Researcher: The target is a DUF4258 domain-containing protein from the TACK group, possibly just one domain of it: MIIFTIHALERIKSRRISKDDVISCIENPDRTLKLNGMLRTVKREDNKVLVVICRKSNSDVIVITAYRSTKKRKYL

The starting binder is an antibody Fv: VH: DVHLQESGPGLVKPSQSLSLTCYVTGYSITSGYDWTWIRQFPGNKLEWMGYISGGGVTEYNPSLKNRISITRDTSKNQFFLKLNSVTAEDTASYYCAAERNVGIGGFAYWGQGTTLTVSS VL: QIVLTQSPAIMSASPGEKVTLTCSASSTVDSSFLYWYQQKPGSSPKLWIYSASNLASGVPARFSGSGSGTSYSLTISSLEAEDGASYFCHQDVNDLTTFGGGTKLEIK

Predicted complex (target, then binder):
Amino acid sequence: MIIFTIHALERIKSRRISKDDVISCIENPDRTLKLNGMLRTVKREDNKVLVVICRKSNSDVIVITAYRSTKKRKYL
Amino acid sequence: DVHLQESGPGLVKPSQSLSLTCYVTGYSITSGYDWTWIRQFPGNKLEWMGYISGGGVTEYNPSLKNRISITRDTSKNQFFLKLNSVTAEDTASYYCAAERNVGIGGFAYWGQGTTLTVSS
Amino acid sequence: QIVLTQSPAIMSASPGEKVTLTCSASSTVDSSFLYWYQQKPGSSPKLWIYSASNLASGVPARFSGSGSGTSYSLTISSLEAEDGASYFCHQDVNDLTTFGGGTKLEIK
């Protein structure tokens, strides 16, 4: 189950990122990295990548933040 | 759900390259899985070799980095292992496996394995 | 890299006994990315425990997992003949996946 904290919802809203885009990036990423107990999932969009930072808790995934970046090579 | 099956030559001579194919059914290899090669040596030790992601990004075990290549053919729904300059120490059972980091995680799907012997 | 040590390599026990298998890490690992696999002779490994303590689908309730930091265990509360297998722990940290050397559990 993908869980959004109140702060995560505020961040994605302010950055004009939909919940559906975040869910798609988590469920069907182009790359996933495991760092310090976190997951970083990345999905290609036209000129950018969508980046989601989340924490794994058993079978749940808790969204911490999400943002877009033009630095495709840094994330892929 | 996901079914994987390895195919390979069974025997390879030292200094040559081994090439293996993983046939994937039940799911697209462009999905959010990490399409992985894992080998098991005589004596049961498992070694993660590397993967190609659904997005086509590869990661390799540093111990193999100079010899390994993982590629795919999305139109055939297959991914491949090439290991160069093999020695007898590369004799093992080779598995393809799939890992998804959402939900449970771990390697939930494995092929049956194929034994590869490196011998003169 | 993080080395996972499973000792002993071979363990024997009788049906009905409580069995505990251990997995020790050379440095702290994340329990969220700590897994156990069961492998029977002639078969591929099967995911058995995920996130250190959660049973994969179809795993009998007599199995449990525990641990944190550098010390993890798999426990069988009352051993059954069908539990004879090799058991492997597996961890992911910073995309460097490693497996323990395994413990072969033999039924007396």

How does it sit?

Modeller: All structures and binding effects here come from computation, not measurement. Numbering is sequential along each chain, with H: for heavy, L: for light and no prefix for the target. CDR-H3 lies across I26, E27, T32, K34 and K56. CDR-H2 meets D30, R31 and R44, while the light chain covers L33, K34, G37, L39 and K56 to N58. H:E59 forms a salt bridge with R31, and H:E99 and L:D92 do so with K34.

Researcher: What does H:N101→F, in CDR-H3, do?

Modeller: Predicted binding is stronger, and this becomes the template. The asparagine rests on T32 and K34 and hydrogen-bonds to K34. Phenylalanine gives up that bond but also reaches L39, and its backbone bonds to K56 as that of H:I104 lets go. A ring probably suits this partly hydrophobic strand surface better than a small amide.

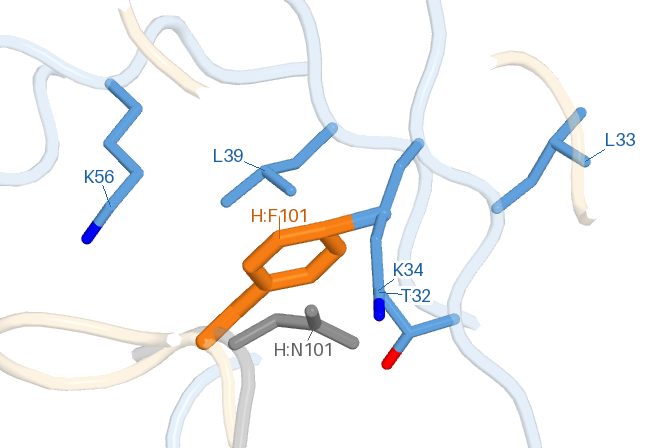
H:N101→F near T32, K34, L39 and K56, with the old side chain gray, the new one orange and target residues blue. Dashes in these pictures mark polar contacts in a single prediction; some don't hold up in repeat predictions, and the text doesn't count them.

Researcher: Next is H:R100→A/H:F101→N.

Modeller: Predicted binding is far weaker, with no reliable placement on the target. This is the starting design minus the arginine that bonds to the E27 backbone, so that side chain probably matters in addition to the lost ring.

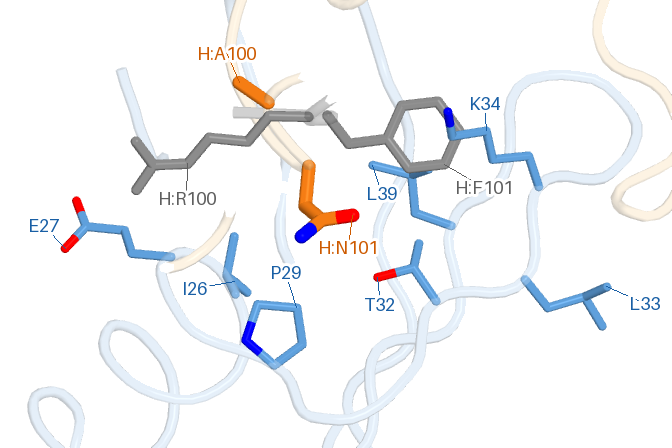
H:R100→A/H:F101→N, with I26, E27, T32, K34 and L39.

Researcher: And H:F101→Y?

Modeller: Predicted binding is essentially unchanged, so phenylalanine stays. Tyrosine keeps the same packing and adds a hydrogen bond to K34. The ring seems to be what counts, with no clear benefit from a hydroxyl.

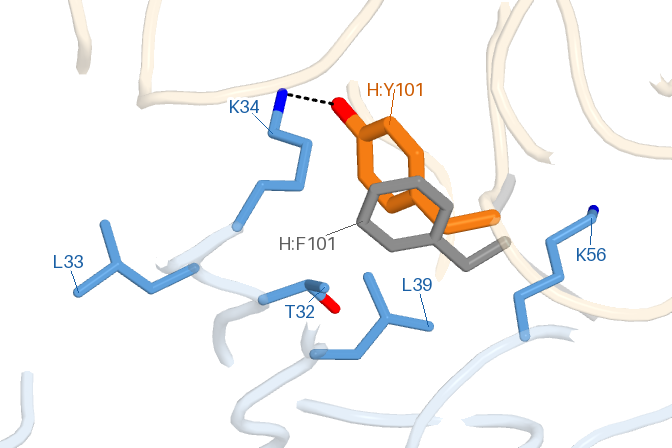
H:F101→Y beside T32, K34, L39 and K56.

Researcher: What about H:G54→H/L:S32→Q?

Modeller: The pair makes predicted binding much weaker and leaves the pose uncertain. In the template, the CDR-H2 glycine only grazes D30, and the CDR-L1 serine bonds to the K56 backbone. Either larger residue might crowd its site.

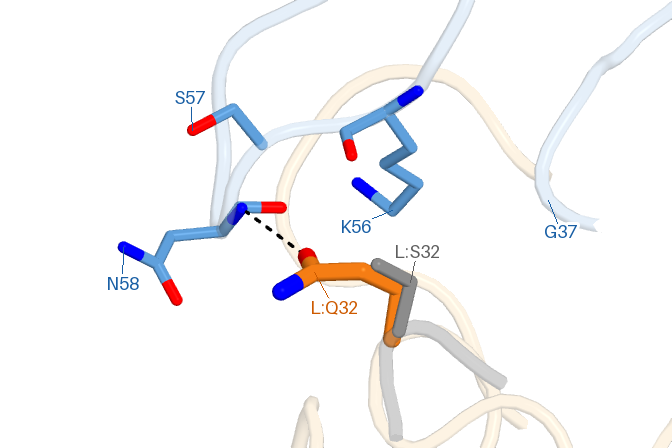
L:S32→Q near G37, K56, S57 and N58.

Researcher: How does H:G103→K/L:N94→L fare?

Modeller: It gives weaker predicted binding. Both positions keep their backbone bonds, to K56 and K34 respectively, and the CDR-L3 leucine adds packing on L33 and L35. However, H:G55 loses a backbone bond with D30, and L:D92 stops packing on K34. Those losses may outweigh the new hydrophobic contact.

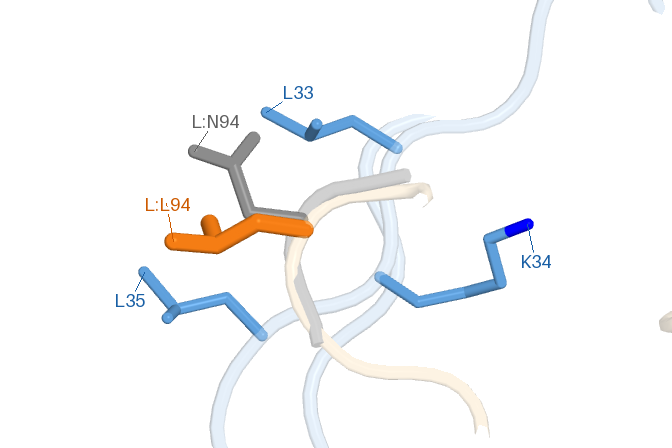
L:N94→L alongside L33, K34 and L35.

Researcher: The next step is H:E59→L/H:E99→Q.

Modeller: Predicted binding comes out stronger, and both mutations enter the template. H:E59, in CDR-H2, gives up its salt bridge with R31. H:E99, in CDR-H3, already lacks a stable contact in the template, and neither replacement makes one. The contacts don't explain the gain, though the R31 bridge appears dispensable.

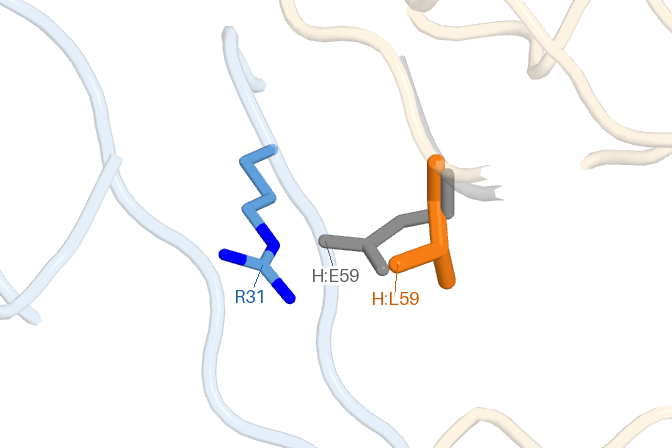
H:E59→L next to R31.

Researcher: What does H:G103→R do alone?

Modeller: It weakens predicted binding. Arginine keeps the glycine's backbone bond to K56 and adds a salt bridge with E27, but H:V57 leaves L76 and L:D95 leaves L33. An exposed charge pair may be worth too little to offset disturbed packing.

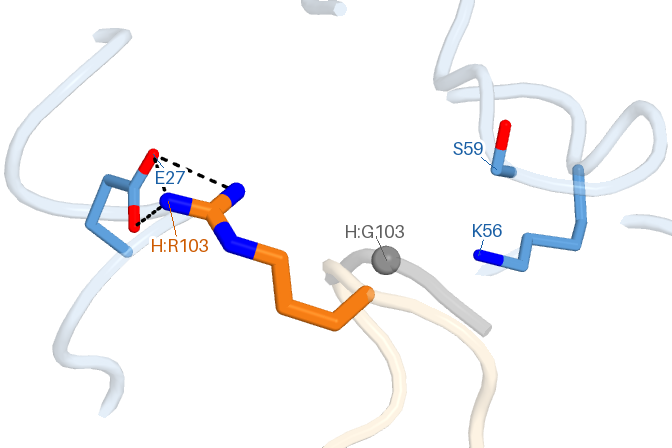
H:G103→R with E27, K56 and S59.

Researcher: And H:V57→S/H:V102→I/H:G103→R?

Modeller: Predicted binding is far weaker, and no dependable pose emerges. The template packs H:V57 against R31 and L76, and H:V102 against I2 and I26. Serine would remove a hydrophobic support from CDR-H2, a plausible cost, but this step cannot isolate it.

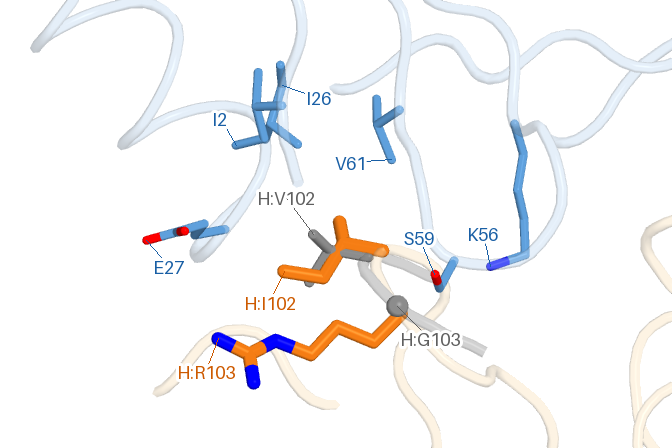
H:V102→I/H:G103→R among I2, I26, E27, K56, S59 and V61.

Researcher: What happens with H:G103→W?

Modeller: Weaker binding is predicted. Tryptophan keeps the K56 backbone bond and spreads over M1, I2, E27 and V61, while L:N54 loses its bond to N58. As with arginine alone, added bulk brings local contacts but may unsettle the fit elsewhere.

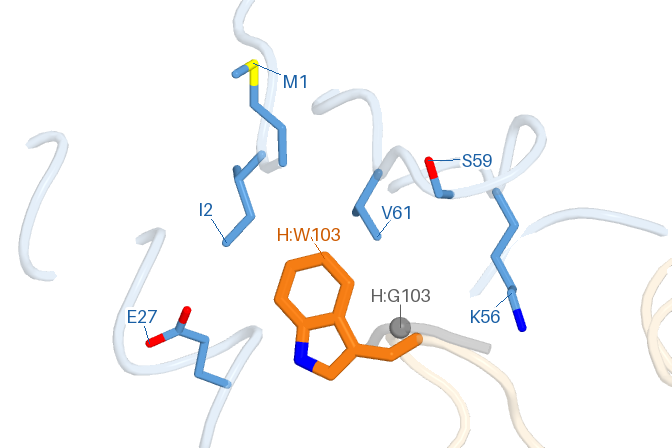
H:G103→W near M1, I2, E27, K56 and V61.

Researcher: Now H:V102→I/H:G103→R/L:T97→G.

Modeller: This gives stronger predicted binding, and all three carry forward. H:I102 stays on I2 and trades I26 for E27, and the H:R103 backbone bonds to S59 as well as K56. H:F101 leaves K34 and gains I26, T41 and C54, suggesting a better-seated ring. Position L:97, in CDR-L3, makes no lasting contact before or after, so any effect is probably indirect. Arginine alone weakens predicted binding, so the credit belongs to the combination.

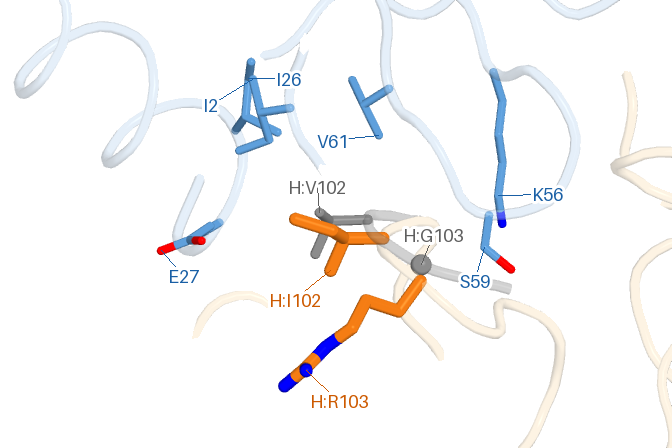
H:V102→I/H:G103→R with I2, I26, E27, K56, S59 and V61.

Researcher: How about H:G54→R/H:R100→L/L:S32→Y?

Modeller: Predicted binding becomes much weaker. The new arginine bonds to N28 and the P29 backbone, and tyrosine adds S57 to the serine's K56 and N58 contacts. But leucine loses the E27 bond, the binder shifts, and H:F101 comes off I26 and T32. New peripheral contacts apparently cannot repay a disturbed centre.

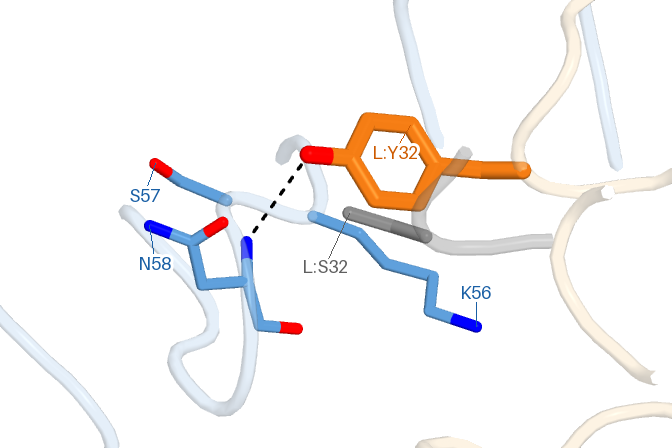
L:S32→Y beside K56, S57 and N58.

Researcher: And H:S31→F/L:Y50→F?

Modeller: Together they make predicted binding weaker. Phenylalanine in CDR-H1 only brushes N28, as the serine does, and the light framework position loses its faint touch on S59. CDR-H2 rearranges around D30, with H:V57 leaving R31 and L76, which may be the cost.

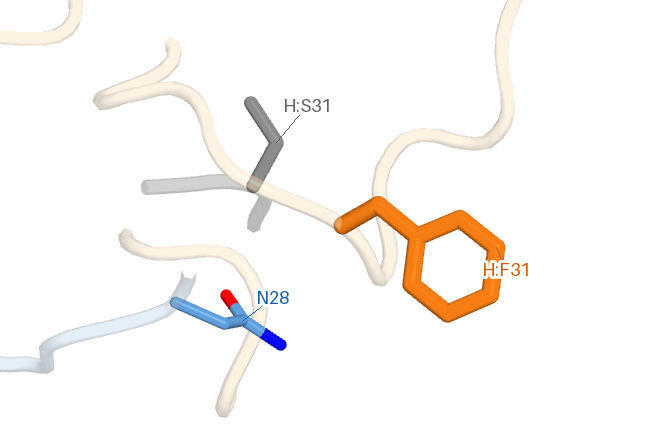
H:S31→F near N28.

Researcher: What comes of H:R103→T/H:G105→P/L:F33→L?

Modeller: Much weaker predicted binding. Threonine loses the backbone bonds to K56 and S59, although proline leans on K56 more than the glycine does. In CDR-L1, leucine meets K34 in place of the ring's G37, L39 and K56. The pose moves and H:F101 slips off I26 and T32. Altered loop shape or the missing ring could be responsible.

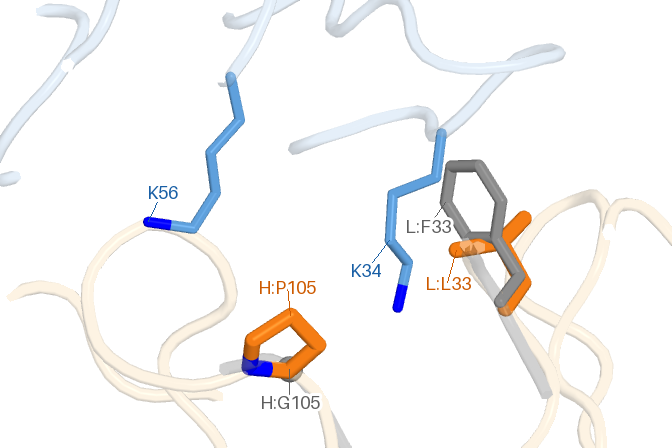
L:F33→L/H:G105→P with K34 and K56, the old binder laid onto the new pose.

Researcher: Next, H:G55→T/L:D92→A/L:N94→Q.

Modeller: Predicted binding is far weaker, with no trustworthy pose. In the template, the H:G55 backbone bonds to D30 and R44, L:D92 pairs with K34, and L:N94 bonds to the N36 backbone. Alanine removes the charge, and the other mutations may upset close-range bonds, but their effects cannot be separated.

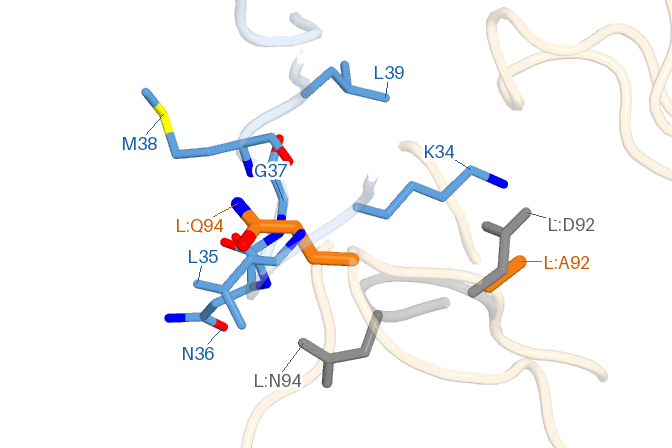
L:D92→A/L:N94→Q near K34, N36 and G37, the variant laid onto the earlier design's pose.

Researcher: What does H:F101→K give?

Modeller: Predicted binding is weaker. The ring covers I26, T32, L39, T41, C54 and V61, whereas lysine hardly reaches T32. The binder shifts, losing the bonds from H:G32 to N28 and H:R100 to E27. A flexible, charged side chain seems a poor match for this largely hydrophobic patch.

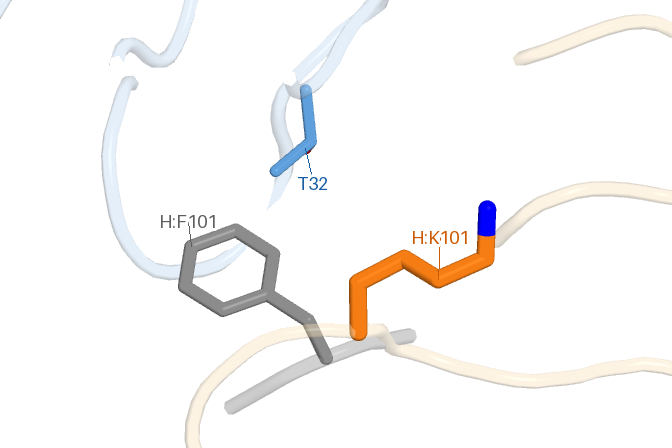
H:F101→K near T32, the old binder laid onto the new pose.

Researcher: And L:N54→L/L:D92→F?

Modeller: They leave predicted binding far weaker and the placement unresolved. Hydrophobic side chains can supply neither the CDR-L2 hydrogen bond to N58 nor the CDR-L3 salt bridge with K34. Both steps that remove L:D92 go this way, hinting that its charge matters, though neither changes it alone.

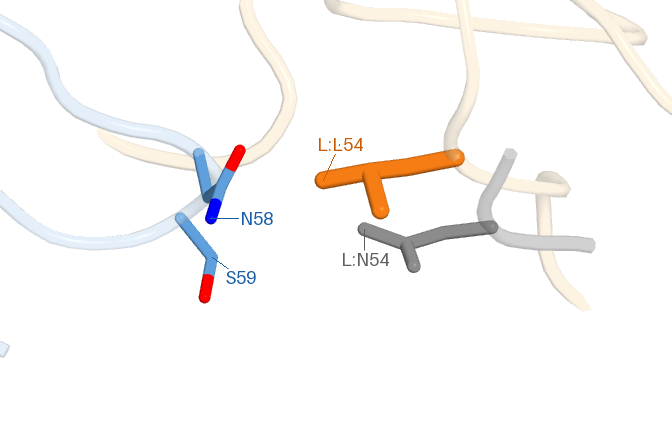
L:N54→L beside N58 and S59.

Researcher: What about L:F33→Y?

Modeller: Predicted binding turns out much weaker. Tyrosine keeps L39 and bonds to the M38 backbone, but exchanges G37 and K56 for K34. H:F101 also loses I26, L39 and T41. Accommodating the hydroxyl probably moves this ring and unseats the heavy-chain one.

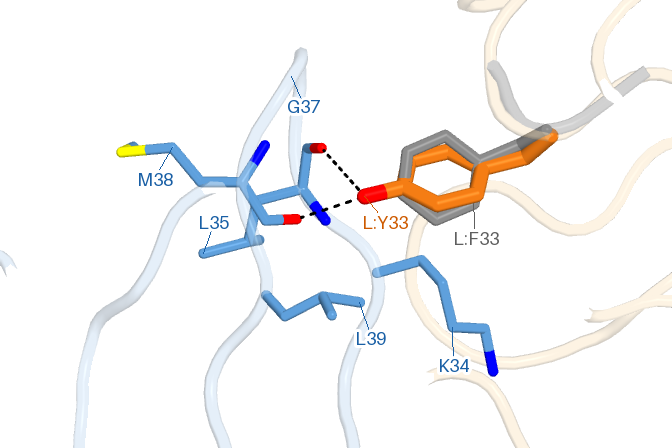
L:F33→Y with K34, G37, M38 and L39, the old binder laid onto the new pose.

Researcher: Which design is best overall?

Modeller: The one carrying H:E59→L/H:E99→Q/H:N101→F/H:V102→I/H:G103→R/L:T97→G. Its predicted binding is far stronger than the start's, with a confidently modelled interface. Its sequence is: VH: DVHLQESGPGLVKPSQSLSLTCYVTGYSITSGYDWTWIRQFPGNKLEWMGYISGGGVTLYNPSLKNRISITRDTSKNQFFLKLNSVTAEDTASYYCAAQRFIRIGGFAYWGQGTTLTVSS VL: QIVLTQSPAIMSASPGEKVTLTCSASSTVDSSFLYWYQQKPGSSPKLWIYSASNLASGVPARFSGSGSGTSYSLTISSLEAEDGASYFCHQDVNDLGTFGGGTKLEIK

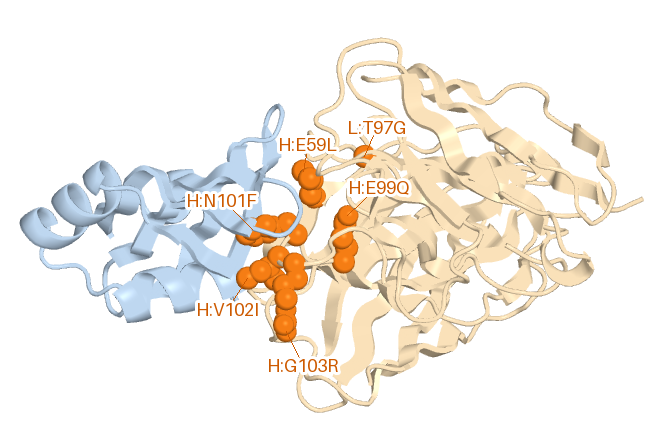
The final complex, with the target pale blue, the binder pale orange and side chains that differ from the start as orange spheres.

Researcher: So what does this target want from a binder?

Modeller: The predictions favor an aromatic ring at H:101 on the patch around I26, T32, L39 and C54, and phenylalanine at L:33 against G37, L39 and K56. They favor H:I102 on I2 and H:R103 bonding through its backbone to K56 and S59, taken together with L:G97. Less certainly, since these change only in combinations, they favor keeping arginine at H:100 for E27, aspartate at L:92 for K34, asparagine at L:54 for N58, valine at H:57 for R31 and L76, and small residues at H:54, H:55 and L:32. They argue against lysine at H:101, tyrosine at L:33, enlarging H:103 on its own, and gaining peripheral contacts at the expense of the central packing.